# Reading a nanobody interface, mutant by mutant

A loop phenylalanine stands out in this site on an AraC family transcriptional regulator from Sphingomonadales, with side chains from the starting nanobody gathered around its ring.

Target sequence, possibly a single domain: MRIEPEAVEAMRARSAIPRARRPWLPLLNAVLSLGEGRAELLRHSERAWASVTFSGSRHSIALAFSGAEAVAAGERFIAVLPEHEFAISRQLVADAAVTAVTHELLPEPRLTVEVEMLLLEEG

Starting nanobody: QLQLVESGGGLVQAGGSMRLSCAASGTISKYAIGWHRQAPGKQRELVAKILKHYTHYDDSVKGRFTISRDNTKNTVYLQMNSLKVEDTAVYYCAAVSIGSMKPAYWGQGTQVTVSS

The predicted pose of the binder on its target:
């Protein structure tokens, strides 16, 4: 897993919600694990989502895979994300989709992957 | 446009059983489906919901009602057992698309009346 310690600390410090009610951290850990520790987290945002039957949050996540081995991991990530069964306490991952891919070859191989995920609260 | 048609309501004695059906005009696999009910003079309330294999029930019906679906028939069911007079209401099926911001689709409702 390739997560900069400062990025993890910044994510925690930005939340005004108690840790027990911040599903975004377990989500990000699960997503980065699916990236085999070779992804760099570029951006994460969250917005509320609600309907007559469920409520939850929609998450936009951007990842970078830099270097040949990381790009290979990114390609695997793209292939498996839509069917991956996430196990996140008290949350249903109702949808997970790759929404954009940018592949740069110079000066070095780099794959940028944008994903959208819908998390619904159990209950 | 998804269309929903409820059926199976009617009159039943307390302690009895009844099964409601919600037939959809199209594939329901990308929808969260809920059964709601509205008793006279009360607000509509969610009774049971299903998404994929996840189900959840209001405490007032837990253990007595079971929601299920048959994707080959595009139909969602509500099996209601051990019915009480308090279960008397118009029952509505609602579908919410997971992949869109569209409003929920609603059926027209089916009356369930539980007599003592």
């Amino acid at each position: 897993m390739r997560i900069e310690p400062e990025a993890v600390e910044a994510m925690r410090a930005r939340s005004a919600i108690p840790r027990a009610r911040r599903p975004w951290l377990p989500l990000l850990n699960a997503v980065l694990s699916l990236g085999e520790g070779r992804a760099e987290l570029l951006r994460h945002s969250e917005r509320a989502w609600a309907s007559v039957t469920f409520s939850g949050s929609r998450h936009s996540i951007a990842l970078a895979f830099s270097g040949a081995e990381a790009v290979a991991a990114g390609e695997r990530f793209i292939a498996v994300l839509p069917e991956h069964e996430f196990a996140i306490s008290r949350q249903l991952v109702a949808d997970a989709a790759v929404t954009a891919v940018t592949h740069e070859l110079l000066p070095e191989p780099r794959l940028t992957v944008e994903v959208e995920m819908l998390l619904l609260e159990e209950g | 446009q998804l269309q929903l048609v409820e059926s199976g309501g009617g009159l039943v004695q307390a302690g009895g059983s009844m099964r409601l059906s919600c037939a959809a005009s199209g594939t329901i696999s990308k929808y969260a489906i809920g059964w709601h009910r509205q008793a006279p003079g009360k607000q509509r309330e969610l009774v049971a919901k299903i998404l994929k294999h996840y189900t959840h029930y209001d405490d007032s019906v837990k253990g007595r009602f079971t929601i299920s679906r048959d994707n080959t028939k595009n139909t969602v069911y509500l099996q209601m057992n051990s019915l009480k007079v308090e279960d008397t209401a118009v029952y509505y099926c609602a579908a919410v698309s997971i992949g869109s911001m569209k409003p929920a689709y609603w059926g027209q409702g089916t009356q369930v009346t539980v007599s003592s």

All structures and binding changes here come from a computer model's assessment of each mutant, not from measurement. Numbering runs sequentially along each chain, without an antibody scheme, and residues belong to the binder unless marked as the target's.

The nanobody's CDR1 and CDR2 loops meet that ring, target Phe54. Framework residues His36 and Trp106 rest against target Val52, while CDR3 reaches the strands carrying target Trp49, Arg58, Ala94 and Leu118. Each mutant is compared with the parent sequence, the best design so far, which changes only when a mutant outranks it.

## CDR3, from tip to base

Problem: What does changing glycine 99 to arginine in CDR3 do?

Solution: Predicted affinity decreases. Gly99 has no steady partner, whereas Arg99 forms a salt bridge with target Asp95. The charges suit each other, so the contacts do not explain the loss.

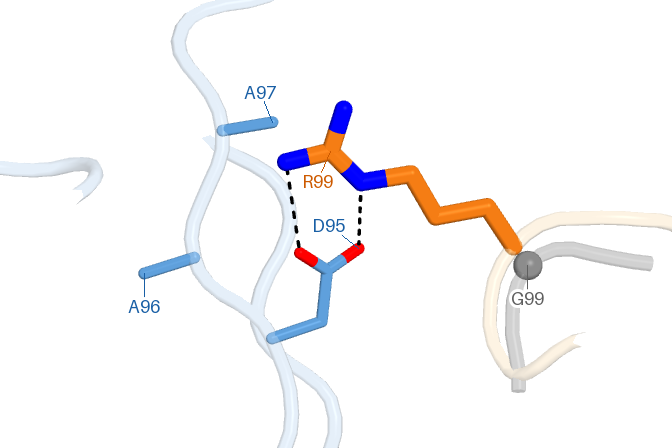
Glycine 99 to arginine beside target Asp95, with the old side chain gray, the new one orange and target residues blue. Dashes in these pictures mark polar contacts in a single prediction; the discussion ignores those that don't recur across predictions.

Problem: How does alanine 94 to threonine, at the base of CDR3, fare?

Solution: It ranks higher and becomes the parent sequence. Ala94 only grazes target Val52, while Thr94 lightly brushes target Thr53 too. The branched side chain may fill spare room beside this loop.

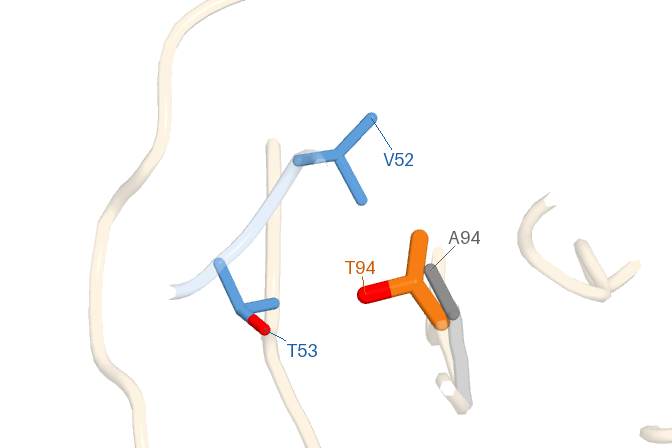
Alanine 94 to threonine beside target Val52 and Thr53.

Problem: What if CDR3 takes isoleucine 98 to valine, glycine 99 to arginine and methionine 101 to aspartate?

Solution: Predicted affinity decreases sharply, and the binder cannot be placed reliably. In the parent sequence, Ile98 lies against target Ala94 and Leu118, and Met101 against target Trp49. Aspartate may suit that aromatic neighbor poorly, though its effect is not isolated.

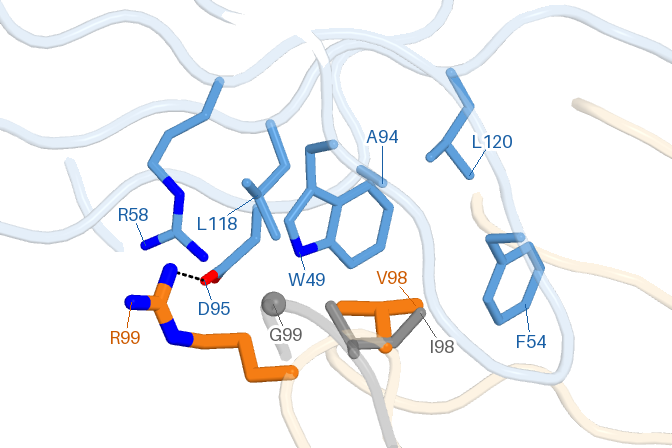
Isoleucine 98 to valine and glycine 99 to arginine near target Asp95 and Leu118.

Problem: Does pairing isoleucine 98 to valine and methionine 101 to aspartate with alanine 104 to aspartate, also in CDR3, help?

Solution: This mutant ranks far lower, with no dependable pose. Ala104 originally just skims target Val52. Adding two negative charges near nonpolar target residues may be costly.

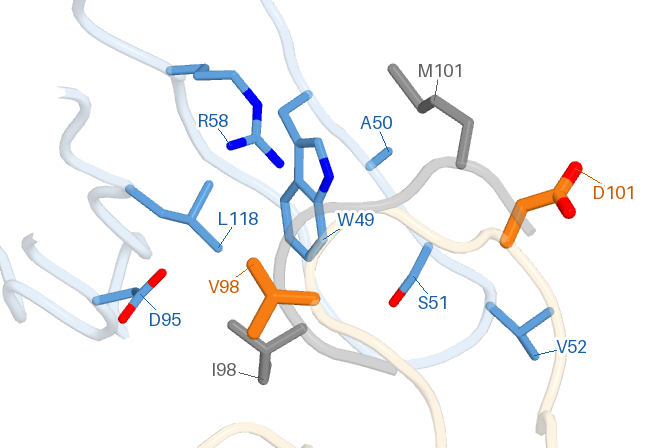
Isoleucine 98 to valine and methionine 101 to aspartate near target Trp49 and Leu118.

## Around the target's phenylalanine loop

Problem: What follows from leucine 51 to glycine and tyrosine 54 to leucine in CDR2, plus alanine 104 to valine?

Solution: The combination is predicted to be very harmful, and its geometry is uncertain. Leu51 and Tyr54 normally enclose target Phe54, and Tyr54 also meets target Leu92 and Glu122 and hydrogen-bonds to the backbone of target Gly123. Shrinking both plausibly dismantles this cradle.

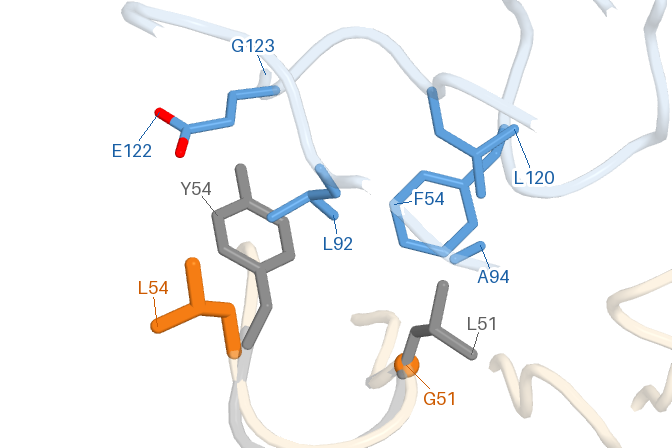
Leucine 51 to glycine and tyrosine 54 to leucine, overlaid on the parent pose around target Phe54.

Problem: How do glycine 99 to arginine, serine 100 to glycine and methionine 101 to aspartate perform together in CDR3?

Solution: They make a much poorer predicted binder, without a credible pose. The parent sequence holds target Trp49 through Ser100's backbone hydrogen bond and Met101's side chain, and rewriting this stretch may disturb both.

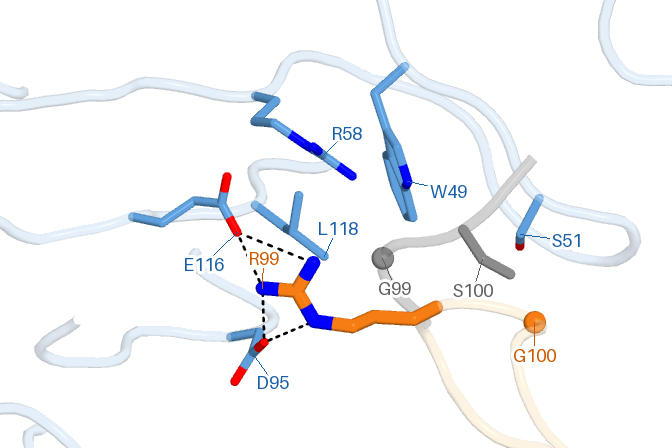
Glycine 99 to arginine and serine 100 to glycine near target Trp49 and Asp95.

Problem: What about threonine 94 to tyrosine with serine 100 to aspartate?

Solution: The pair is predicted to destabilize the complex greatly, leaving its arrangement unclear. Tyrosine may be too large for Thr94's place beside target Val52 and Thr53, or aspartate may upset the backbone bond to target Trp49.

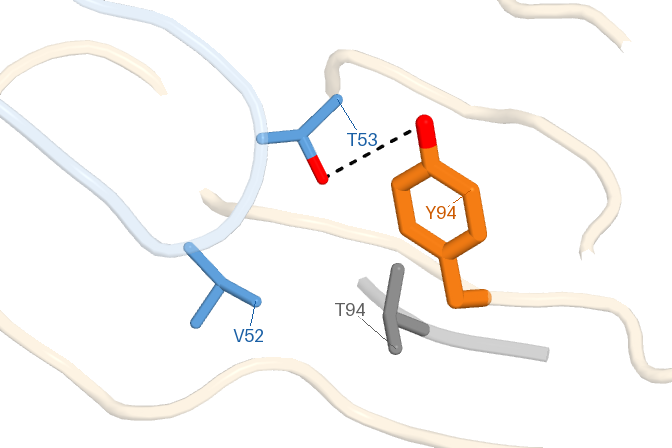
Threonine 94 to tyrosine beside target Val52 and Thr53.

Problem: Where does a mutant rank with lysine 49 to valine and histidine 56 to leucine in CDR2, plus glycine 99 to tryptophan?

Solution: It ranks far lower. Val49 still touches target Phe54 but lacks lysine's hydrogen bonds to the backbone of target Thr53 and Gly123, and Leu56 loses histidine's contact with the latter. The binder shifts, with Trp99 spreading over target Arg58, Asp95 and Leu118, and Lys52 and His53 finding new polar partners. Tyr54 meanwhile leaves target Phe54, Glu122 and Gly123. The new contacts apparently cannot replace the original CDR2 grip.

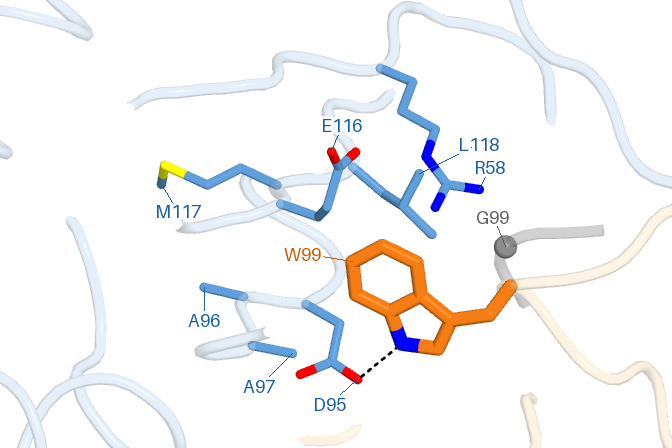
Glycine 99 to tryptophan among target Arg58, Asp95 and Leu118.

Problem: What happens on reverting threonine 94 to alanine, alongside glycine 99 to arginine and methionine 101 to aspartate?

Solution: Predicted affinity decreases steeply, and no trustworthy pose emerges. Every mutant with Asp101 shares this fate, which suggests that it is a poor substitute for the methionine beside target Trp49, although it never appears alone.

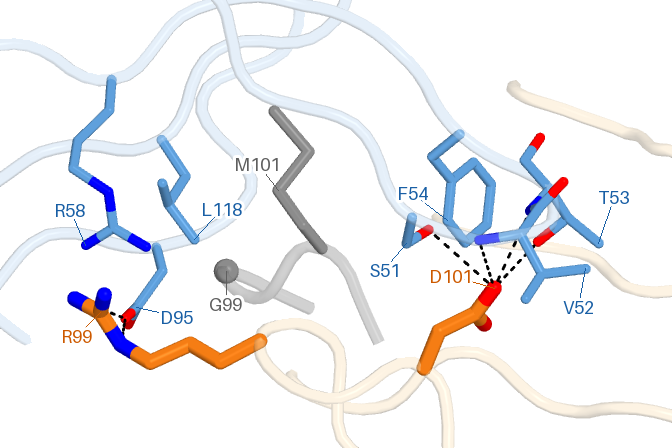
Glycine 99 to arginine and methionine 101 to aspartate, with target Val52, Arg58 and Asp95.

Problem: How does histidine 56 to asparagine combine with glycine 99 to arginine and serine 100 to glycine?

Solution: The set is predicted to be harmless, and the parent sequence stays. Asn56 keeps the contact with target Gly123, while Gly100 loses the backbone bond to target Trp49. Arg99 pairs with target Asp95 and framework Leu46 meets target Thr53, so gains and losses may cancel.

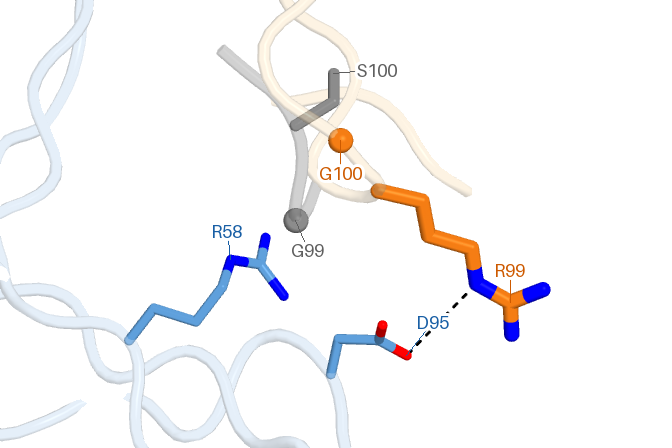
Glycine 99 to arginine and serine 100 to glycine near target Arg58 and Asp95, with the old binder overlaid on the new pose.

Problem: What is the effect of glycine 34 to tyrosine in CDR1 with lysine 49 to serine?

Solution: The result is a far poorer predicted binder whose placement is uncertain. Gly34 sits just against target Thr53, where a ring may not fit. Serine is probably too short for Lys49's bonds to target Thr53 and Gly123.

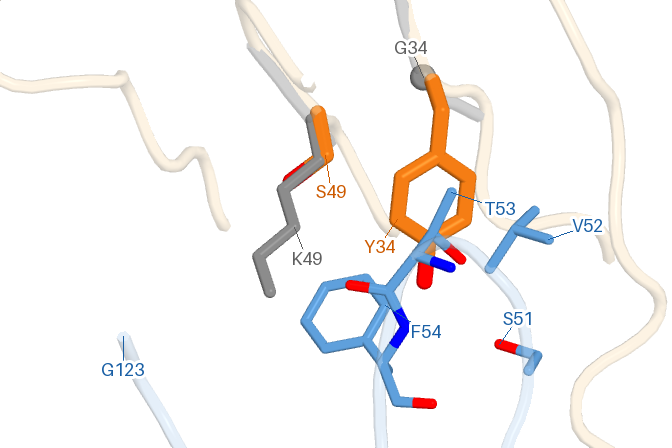
Glycine 34 to tyrosine and lysine 49 to serine, overlaid on the parent pose near target Thr53 and Gly123.

## The target's strands and chain end

Problem: What do isoleucine 98 to valine, glycine 99 to arginine and lysine 102 to glycine do in CDR3?

Solution: Predicted affinity increases greatly, and all three carry forward. Val98 keeps isoleucine's contacts with target Ala94 and Leu118, adds target Asp95, and makes a backbone hydrogen bond to target Arg58. Both Arg99 and CDR1's Lys30 form salt bridges with target Asp95. Leu46 reaches target Thr53 and Leu51 target Leu92, although Ser100's bond to target Trp49 disappears.

Position 102 has no steady contact before or after. A smaller Val98 and a flexible Gly102 may let the loop accommodate arginine, but no single mutation can take the credit.

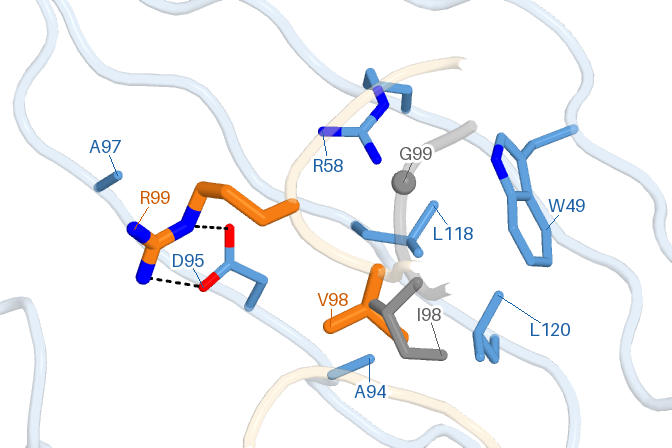
Isoleucine 98 to valine and glycine 99 to arginine among target Arg58, Ala94, Asp95 and Leu118.

Problem: How does histidine 56 to asparagine fare with valine 98 to isoleucine?

Solution: This mutant ranks lower. Asn56 still meets target Gly123, but Ile98 lacks valine's contact with target Asp95. Lys30 loses its salt bridge, while Lys52 gains a bond to the backbone of target Ala94. Since Asn56 appears in an earlier harmless set, the larger isoleucine is the likelier cause.

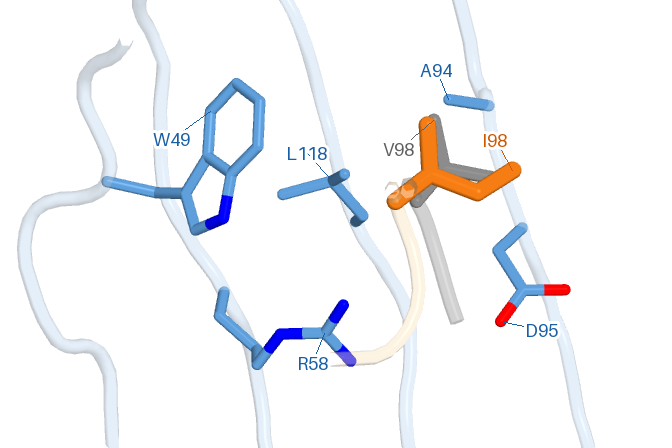
Valine 98 to isoleucine near target Ala94, Asp95 and Leu118.

Problem: What comes of tyrosine 54 to glutamine, histidine 56 to leucine and arginine 99 to asparagine?

Solution: They are predicted to destabilize the complex severely, and the pose is unreliable. Losing both the ring against target Phe54 and the charge facing target Asp95 probably weakens separate patches at once.

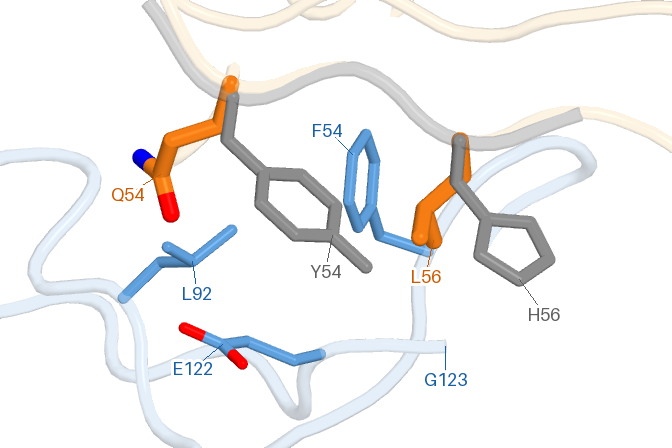
Tyrosine 54 to glutamine and histidine 56 to leucine, overlaid on the parent pose near target Phe54 and Gly123.

Problem: What if CDR3 takes valine 96 to tyrosine and valine 98 to leucine?

Solution: Predicted affinity decreases heavily, with no convincing pose. Val96 fits against target Trp49 and Ser51, and Val98 against target Ala94, Asp95 and Leu118. Larger side chains may push the loop off this surface.

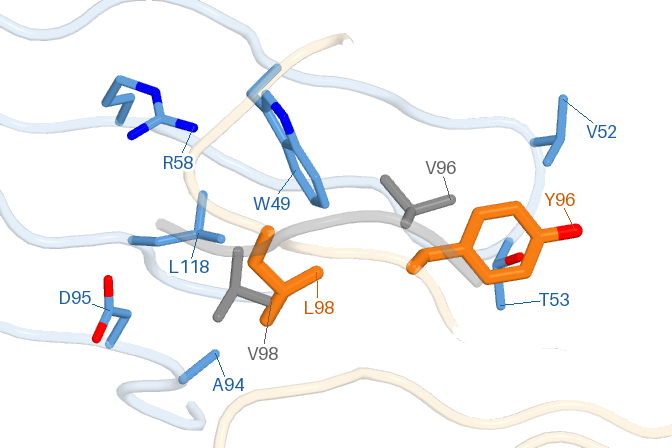
Valine 96 to tyrosine and valine 98 to leucine near target Trp49 and Leu118.

Problem: Does serine 97 to lysine, between those valines, matter?

Solution: It is predicted to be very harmful. Either residue only grazes target Trp49, so local contacts explain little. Elsewhere, Lys30, Leu46 and Leu51 lose target Asp95, Thr53 and Leu92 respectively, while Lys52 and Met101 gain contacts. Serine may help shape the loop.

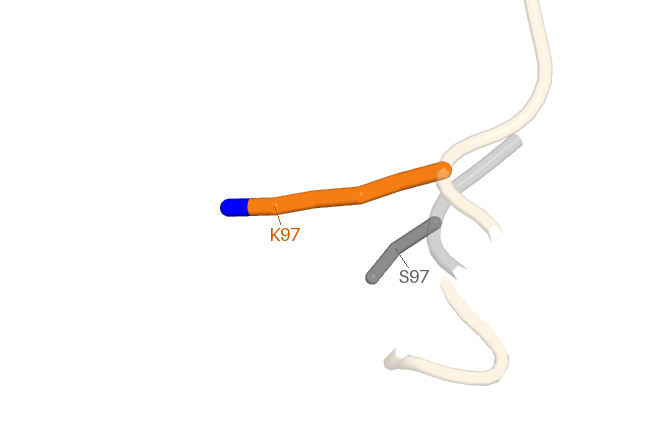
Serine 97 to lysine, with no target residue near enough to draw.

## CDR1 and its neighboring loops

Problem: How do lysine 30 to histidine and alanine 104 to aspartate fare?

Solution: They give a better predicted binder, which becomes the parent sequence. Where alanine simply rests on target Val52, Asp104 also hydrogen-bonds to its backbone and touches target Ser51. Thr94 settles against target Val52, and Lys52 bonds to the backbone of target Ala94.

These gains seem to outweigh losing Lys30's salt bridge and Val98's contact with target Asp95, plus Leu46's contact with target Thr53. Asp104 also appears in a much poorer mutant above, so a combination's result need not apply to each member.

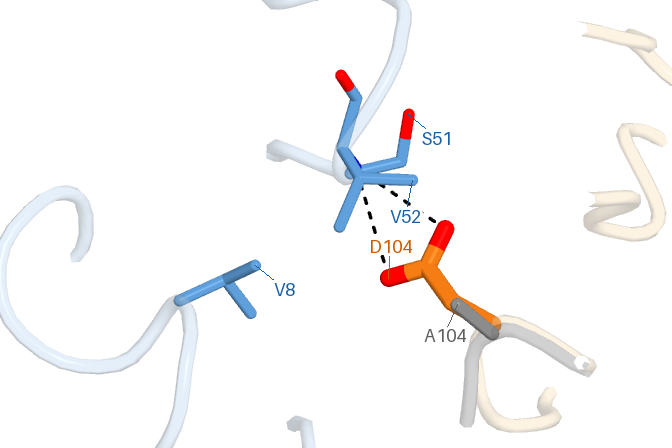
Alanine 104 to aspartate beside target Ser51 and Val52, with the old binder overlaid on the new pose.

Problem: What results from glycine 34 to leucine with CDR2's lysine 52 to tryptophan and tyrosine 54 to histidine?

Solution: The mutant ranks far lower and cannot be positioned with confidence. Tryptophan is unlikely to reproduce Lys52's bonds to the backbone of target Val93 and Ala94. Histidine offers target Phe54 a smaller ring, and leucine may crowd target Thr53.

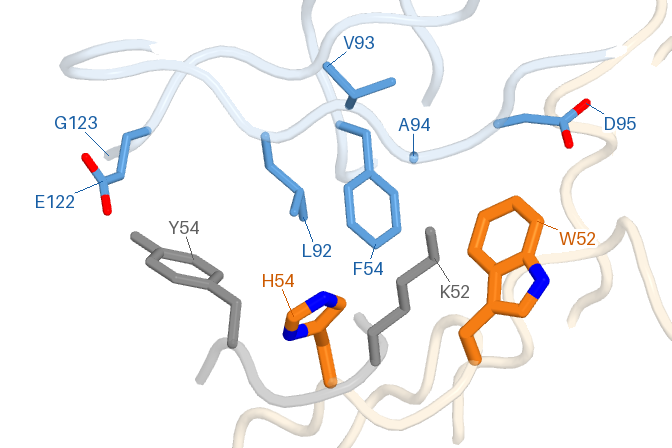
Lysine 52 to tryptophan and tyrosine 54 to histidine near target Phe54, Val93 and Ala94.

## The whole interface

The best design carries His30, Thr94, Val98, Arg99, Gly102 and Asp104. It ranks far higher than the start, and its interface is predicted with confidence.

Final sequence: QLQLVESGGGLVQAGGSMRLSCAASGTISHYAIGWHRQAPGKQRELVAKILKHYTHYDDSVKGRFTISRDNTKNTVYLQMNSLKVEDTAVYYCTAVSVRSMGPDYWGQGTQVTVSS

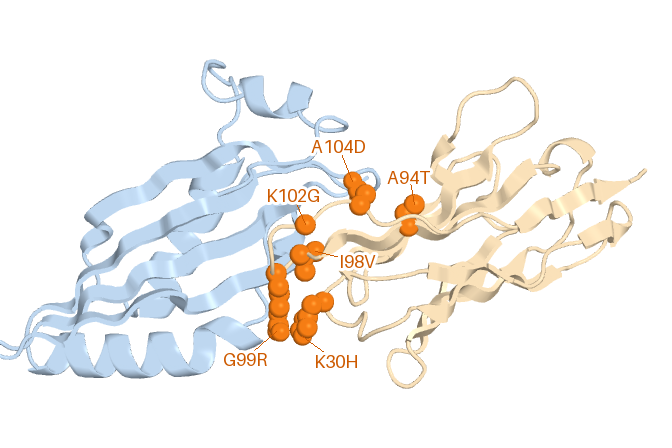
The final complex, with the target pale blue, the binder pale orange and side chains that differ from the start as orange spheres.

The predictions favor a nonpolar, aromatic cradle for target Phe54, built from Ala32, Leu51 and Tyr54, with long donors at Lys49 and Lys52 reaching the target's backbone. Around target Val52, they favor packing from Trp106 and a modestly sized Thr94, with hydrogen bonds from His36 and Asp104. Along the strands, they prefer compact valines at 96 and 98. Arg99 pairs with target Asp95, but features in a gain only alongside Val98 and Gly102.

They disfavor lysine at 97 and, judging from combined mutations, aspartate at 101, bulky residues at 34, 94 and 96, and loss of the CDR2 lysines or tyrosine. Above all, they favor adding contacts while keeping the existing hold on the target's phenylalanine loop.